A binder design review for the Tn916 transposase

The target is the transposase from transposon Tn916, from Lachnospiraceae, possibly a single domain of it: MELIGLTWEDLDVRTKAVSIDHQLIYKDLGDGYKFHISTPKTDSGIRTIPMTSDVQRAFEEQKKLNFMLQKGKDVEIDGYKGFIFMAKSGRPLMPNAINNILYNIVDAYNKKEVQIAKTEHRNAELLPKVSAHIMRHTACTRMAEKRMDVKVLQYIMGHAHIDVTMDVYNHVSEMSRIESEITRLENVAIS
The starting binder is a 64-residue minibinder: SREELRKLLREELAEFFGDSERKKELFREAFEDVFDDEDDEDDDDTETVFILLAILFLIFFPIN

Modelled complex:
Amino acid sequence: MELIGLTWEDLDVRTKAVSIDHQLIYKDLGDGYKFHISTPKTDSGIRTIPMTSDVQRAFEEQKKLNFMLQKGKDVEIDGYKGFIFMAKSGRPLMPNAINNILYNIVDAYNKKEVQIAKTEHRNAELLPKVSAHIMRHTACTRMAEKRMDVKVLQYIMGHAHIDVTMDVYNHVSEMSRIESEITRLENVAIS
Amino acid sequence: SREELRKLLREELAEFFGDSERKKELFREAFEDVFDDEDDEDDDDTETVFILLAILFLIFFPIN
Repeated sequence: MELIGLTWEDLDVRTKAVSIDHQLIYKDLGDGYKFHISTPKTDSGIRTIPMTSDVQRAFEEQKKLNFMLQKGKDVEIDGYKGFIFMAKSGRPLMPNAINNILYNIVDAYNKKEVQIAKTEHRNAELLPKVSAHIMRHTACTRMAEKRMDVKVLQYIMGHAHIDVTMDVYNHVSEMSRIESEITRLENVAIS
Repeated sequence: SREELRKLLREELAEFFGDSERKKELFREAFEDVFDDEDDEDDDDTETVFILLAILFLIFFPIN
């Protein structure tokens, strides 16, 4: 996920923008498991996203937290330094840290639901595991449902090929169109 | 503040996962349990992940 590897230099306070042009990976590329910087192979992976006031405030809260907890730590990875999201160890967050938190919450929910459903003598309605990748897909779907311009959606999502974005957008539009045609046919039949 | 961000993330995740008010409430409880169950001496990684998730939602899941 590209945001986990952001540095303070990627934020432009004057233009109120976040530049996304690299990501952190944690892999064994022949030198043991460690952090590496991966840059996009295509221009579509390089993008600038505007910051709302709420986003800016959230980055400021992270800055305060970093000052309180990680004073004096300097980390450089492939020429990048000043990472915004730092672990207690003083290194960047592990890429899987987001998924682990999401899994823990879903696990806690499902444990509670099993007990409640048993007490209520019904079947439990469990949540599936959701990863950051699934959430990214859902964000794309939700923006398409709100009729976001397909080219703007492609840019925000960083899709190199428009048909990936169009597949999501067309699926949402098709269901809406089908529902509208069914309603229209029902009205004609009454007349 | 971090408390406002935590509340925002809790509500956004509850809306993401819950399709009824019962499920949303249960999700909110599970959310708070995960934060309460983290080791109090070492919760900075959880708070950092939390702020990152809140930023992700603010950018990619705009309210309205």

The transposase is a DNA recombinase that lets the transposon move between sites in DNA. The structures here are modelled, and every outcome is a predicted change in binding rather than a measured one.

The site on the target is mostly helical and mixes two kinds of surface. Its nonpolar part includes L3, I4, F85, I98, I101, I105, Y109, L127 and M135. Around this lie charged residues, among them E61, K112, E113 and E125. The binder meets the site with three helices. On helix 1, L5 sits against the target's A58 and E61, while F16 and F17 reach V130 and its neighbors. On helix 2, L26, F27 and A30 lie along Y109, with K23 paired to E125 and D33 to K112. Helix 3 is the greasiest, with V49, I51, L52, I55 and F57 among its contact residues. Each step below is compared with the incumbent, the best design so far, which at first is the starting binder.

Step 1 is V34W, near the end of helix 2. Predicted binding is essentially unchanged, and the incumbent stays. V34 touches the target's N104 and I105; W34 keeps both and adds I101 and A108. Elsewhere, R2 loses E61 and E29 loses K112, which may offset the larger aromatic surface.

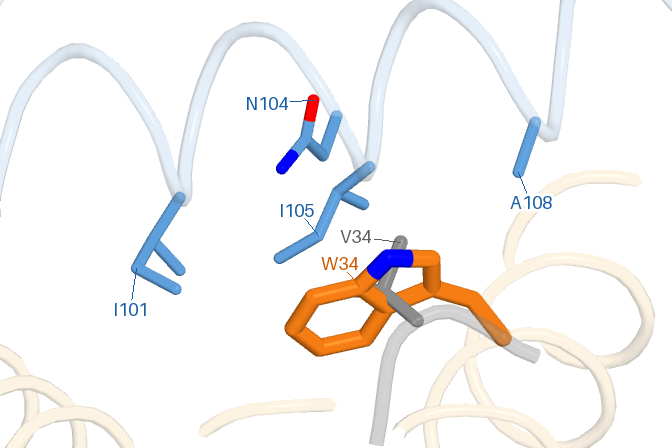
V34W in close-up, with the old side chain in gray, the new one in orange and target residues I101, N104, I105 and A108 in blue. Here and below, any dashes link polar atoms that lie close in one sampled model; the description keeps to bonds found in a majority of the models.

Step 2 is I51F, on helix 3. The mutant is a poorer predicted binder, so I51 stays. I51 rests against the target's E61 and Q62, whereas F51 leaves both for L65. The hydrogen bond from the binder's T48 to Q62 also disappears. A likely reason is that the bulkier ring does not fit the place that isoleucine fills.

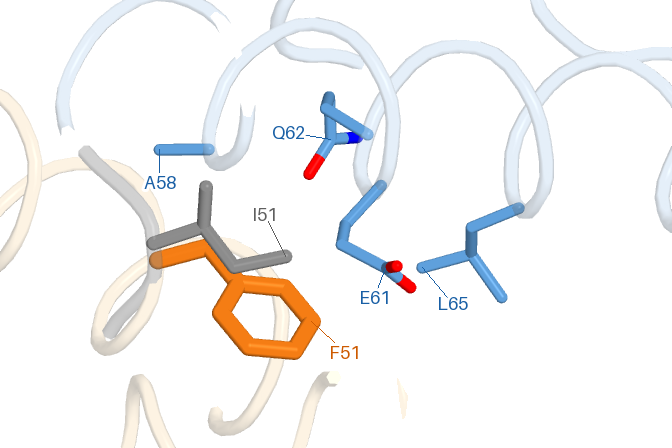
I51F in close-up, with target residues A58, E61, Q62 and L65.

Step 3 is F27K, in the middle of helix 2. The mutation is computed to be unfavorable, and the incumbent is kept. F27 sits among the target's I105, Y109 and L127; K27 still reaches Y109 and L127 but loses I105. New hydrogen bonds form between the binder's D43 and the target's K88 and S89, yet they do not rescue the prediction. A charged side chain is probably a bad match for so nonpolar a spot.

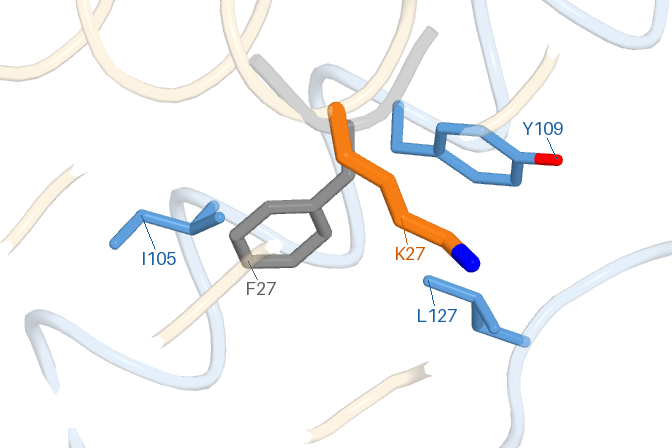
F27K in close-up, with target residues I105, Y109 and L127.

Step 4 is F31Y, one turn further along helix 2. The two designs are predicted to bind about equally well, and F31 remains. F31 touches only I105 on the target, and Y31 makes little more than glancing contact with it. With so small a contact at stake, a modest effect is unsurprising.

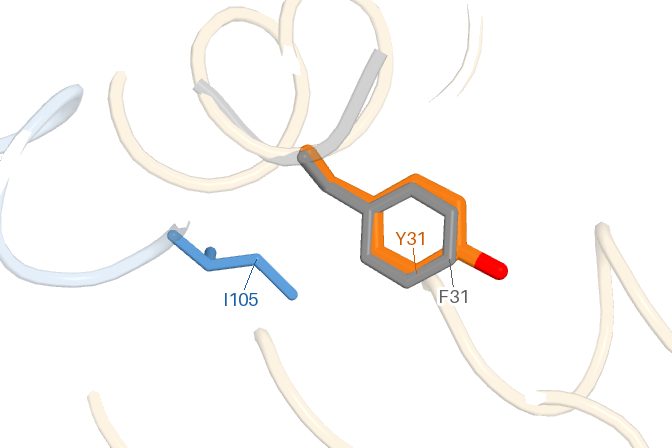
F31Y in close-up, with target residue I105.

Step 5 is F61M, in the loop after helix 3. No clear change in binding is predicted, so the incumbent stands. F61 lies against the target's T138, A139 and R142, and M61 holds on to A139 alone. The lost contacts would suggest a penalty, but none is predicted, and the contacts do not explain why.

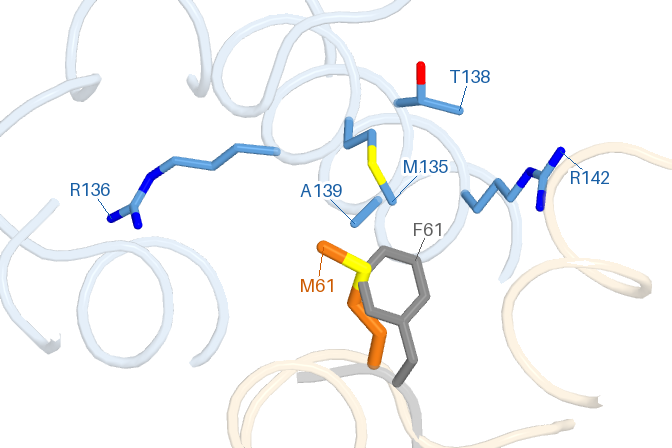
F61M in close-up, with target residues M135, R136, T138, A139 and R142.

Step 6 is E38D, in the loop after helix 2. Predicted binding stays level, and E38 is retained. E38 only just reaches the target's N104, and the shorter D38 has no lasting contact at all. The charge is the same and little contact is lost, which fits the flat result.

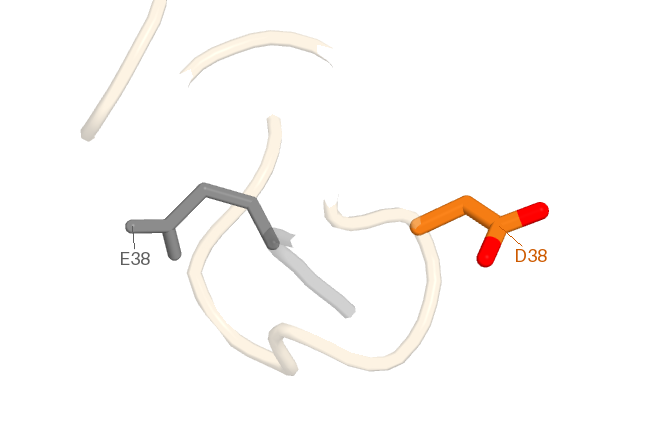
E38D in close-up, with the old binder laid onto the new pose and no target residue close enough to be drawn.

Step 7 is V49I, on helix 3. It is expected to bind about as well as the incumbent, which is not replaced. V49 touches the target's L93, A97, I98 and I101; I49 keeps all of these but I98. Both side chains are nonpolar and branched, so the swap probably alters little.

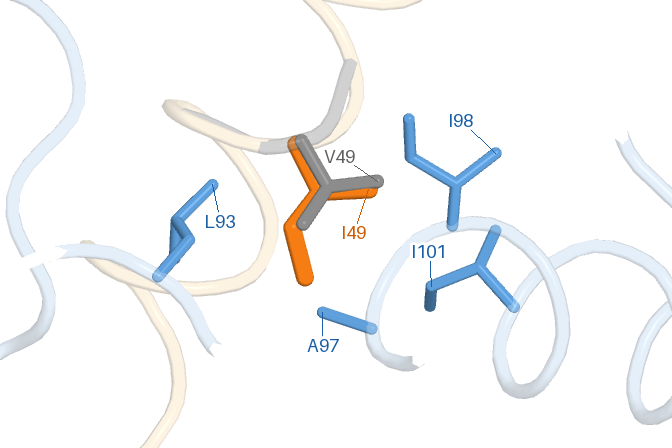
V49I in close-up, with target residues L93, A97, I98 and I101.

Step 8 is L5I, on helix 1. The prediction is again a near tie, and L5 stays. Either side chain sits on the target's A58 and E61, and with I5 the binder's I51 also touches A58. Leucine and isoleucine are equal in size and both nonpolar, which likely accounts for the similarity.

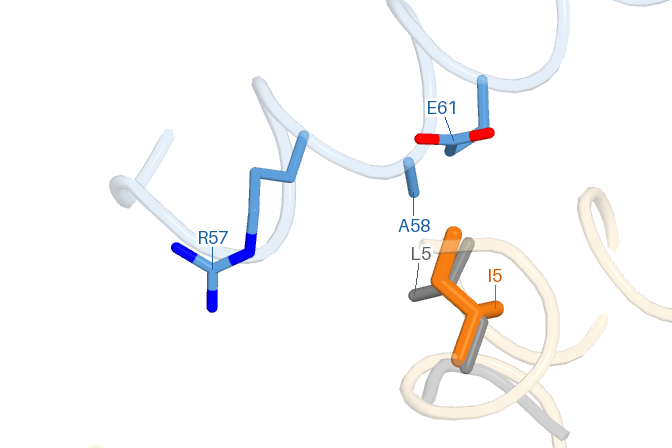
L5I in close-up, with target residues R57, A58 and E61.

Step 9 is F27M, at the same position as step 3. The mutant is predicted to bind more tightly, and it becomes the new incumbent. M27 keeps the target's I105 and Y109 but gives up L127. Other contacts shift too: E47 gains L65 and L53 gains L102, while R22 loses its salt bridge with E125, A30 loses K112 and F31 loses I105. Methionine is nonpolar, as this spot seems to require, and more flexible than phenylalanine, which may help. The contact changes alone do not show why it does better than F27.

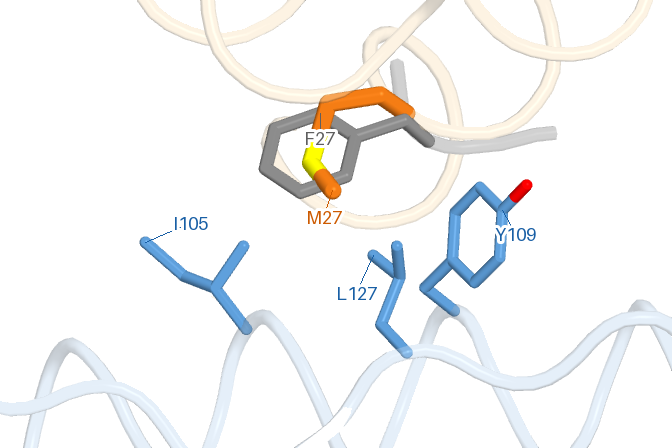
F27M in close-up, with target residues I105, Y109 and L127.

Step 10 is A30F, on helix 2 of the design carrying M27. Predicted binding is much weaker, and A30 is kept. Alanine and phenylalanine both touch the target's A108 and Y109, so the direct contacts look alike. Around them, though, L26 and E29 lose K112, and V34 loses N104. The large ring probably crowds a place where the helix runs close to the target.

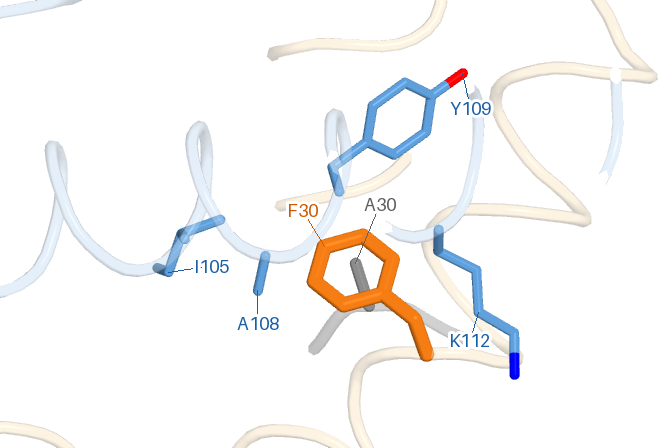
A30F in close-up, with target residues I105, A108, Y109 and K112.

Step 11 is L5F, a second look at helix 1's position 5. It makes no appreciable difference to predicted binding, and the incumbent still has L5. F5 keeps A58 and E61 and adds the target's R57. Meanwhile T46 loses I101 and L53 loses L102, so the extra contact may be offset elsewhere.

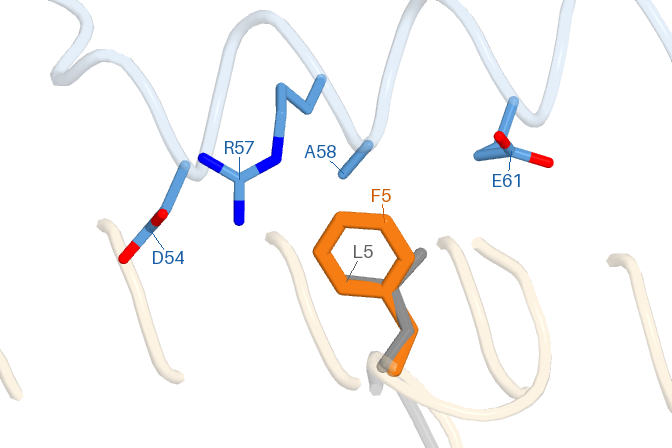
L5F in close-up, with target residues D54, R57, A58 and E61.

Step 12 is D45N, at the start of helix 3. The mutant is computed to be on a par with the incumbent, and D45 is carried on. Both side chains touch the target's A87 and hydrogen-bond to the backbone of K88. N45 gains L93 but no longer rests against K88's side chain. The negative charge appears to matter less here than the hydrogen bond, which the neutral asparagine preserves.

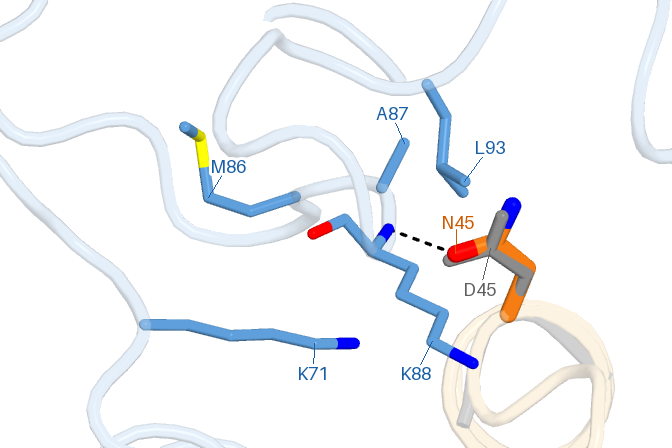
D45N in close-up, with target residues K71, M86, A87, K88 and L93.

Step 13 is F57L, toward the end of helix 3. The mutation is computed to be favorable, and the design carrying both M27 and L57 is the new incumbent. Phenylalanine and leucine touch the same target residue, M135. Elsewhere L8 gains D54, A30 regains K112 and E38 gains I101, while T46 loses I101 and F61 loses A139. The smaller nonpolar side chain may simply fit better beside M135, but the contacts do not settle the matter.

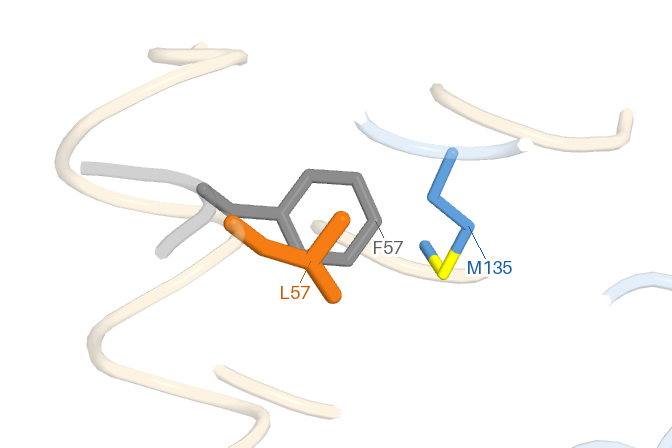
F57L in close-up, with target residue M135.

Step 14 is D33E, on helix 2. Predicted binding barely moves, and D33 stays. Both acids form a salt bridge with the target's K112, and the longer E33 also lies against it. E38 loses its contact with I101 and its hydrogen bond to N104. Since the charge pairing survives, a similar prediction is reasonable.

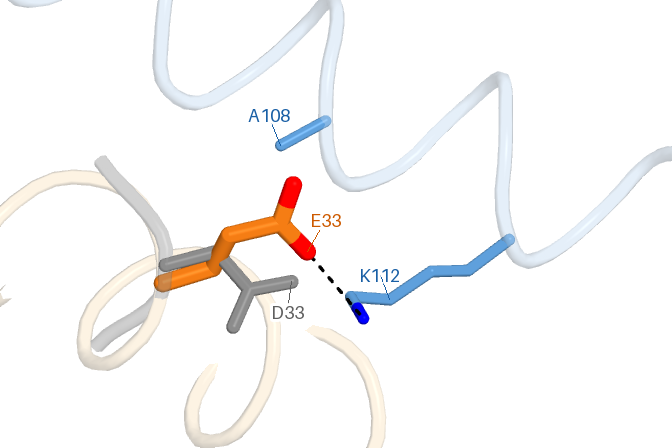
D33E in close-up, with target residues A108 and K112.

Step 15 is E29D, one turn earlier on the same helix. It is expected to bind no better or worse than the incumbent to any clear degree, so E29 remains. Either acid sits against K112, and E38 again loses I101 and N104. Keeping the negative charge beside a lysine probably matters more than the length of the side chain.

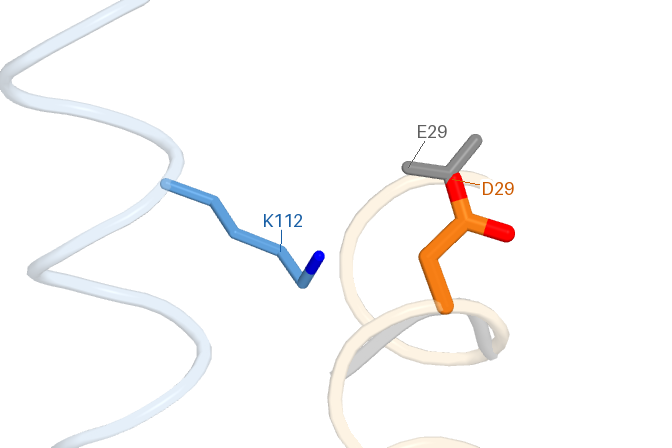
E29D in close-up, with target residue K112.

The best design is therefore the starting binder with F27M and F57L: SREELRKLLREELAEFFGDSERKKELMREAFEDVFDDEDDEDDDDTETVFILLAILLLIFFPIN

It is a far stronger predicted binder than the start, and its modelled interface is confident. M27 rests on I105 and Y109, L57 on M135, and A30 on A108, Y109 and K112. Whether it binds in reality is unknown.

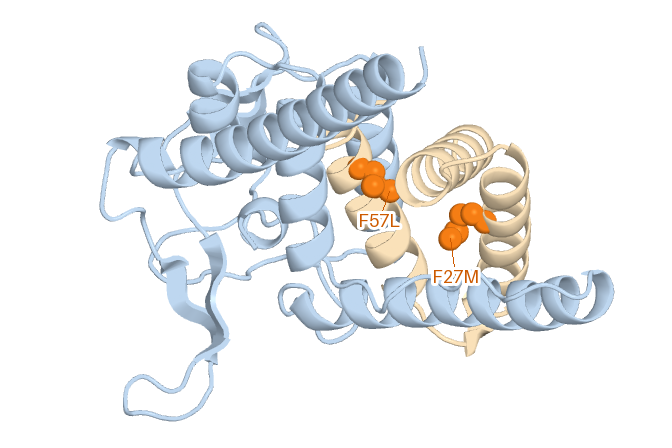
The whole final complex, with the target in pale blue, the binder in pale orange and the side chains that differ from the start, M27 and L57, as orange spheres.

What the predictions favor is a mostly nonpolar binder face with acids placed beside K112. Position 27, facing I105 and Y109, wants an uncharged, nonpolar side chain: methionine is preferred to phenylalanine, and lysine is disfavored. Position 57, beside M135, prefers leucine to phenylalanine, at least with M27 present. Position 30 should stay small, since phenylalanine there carries the largest predicted penalty. Position 51 favors isoleucine, which keeps E61 and Q62, over phenylalanine, which loses them. Position 5 accepts leucine, isoleucine or phenylalanine against A58 and E61, and position 49 accepts valine or isoleucine against L93, A97 and I101. At positions 29 and 33, aspartate and glutamate serve about equally well near K112. At position 45, a side chain that hydrogen-bonds to the backbone of K88 is enough, charged or not. The salt bridges from K23 to E125 and from R22 to E113 suit the target's acids, but no step tests them. The main things to avoid are a charge at position 27 and added bulk at positions 30 and 51. More contact is not a reliable guide either: V34W and L5F both add target contacts without a predicted gain.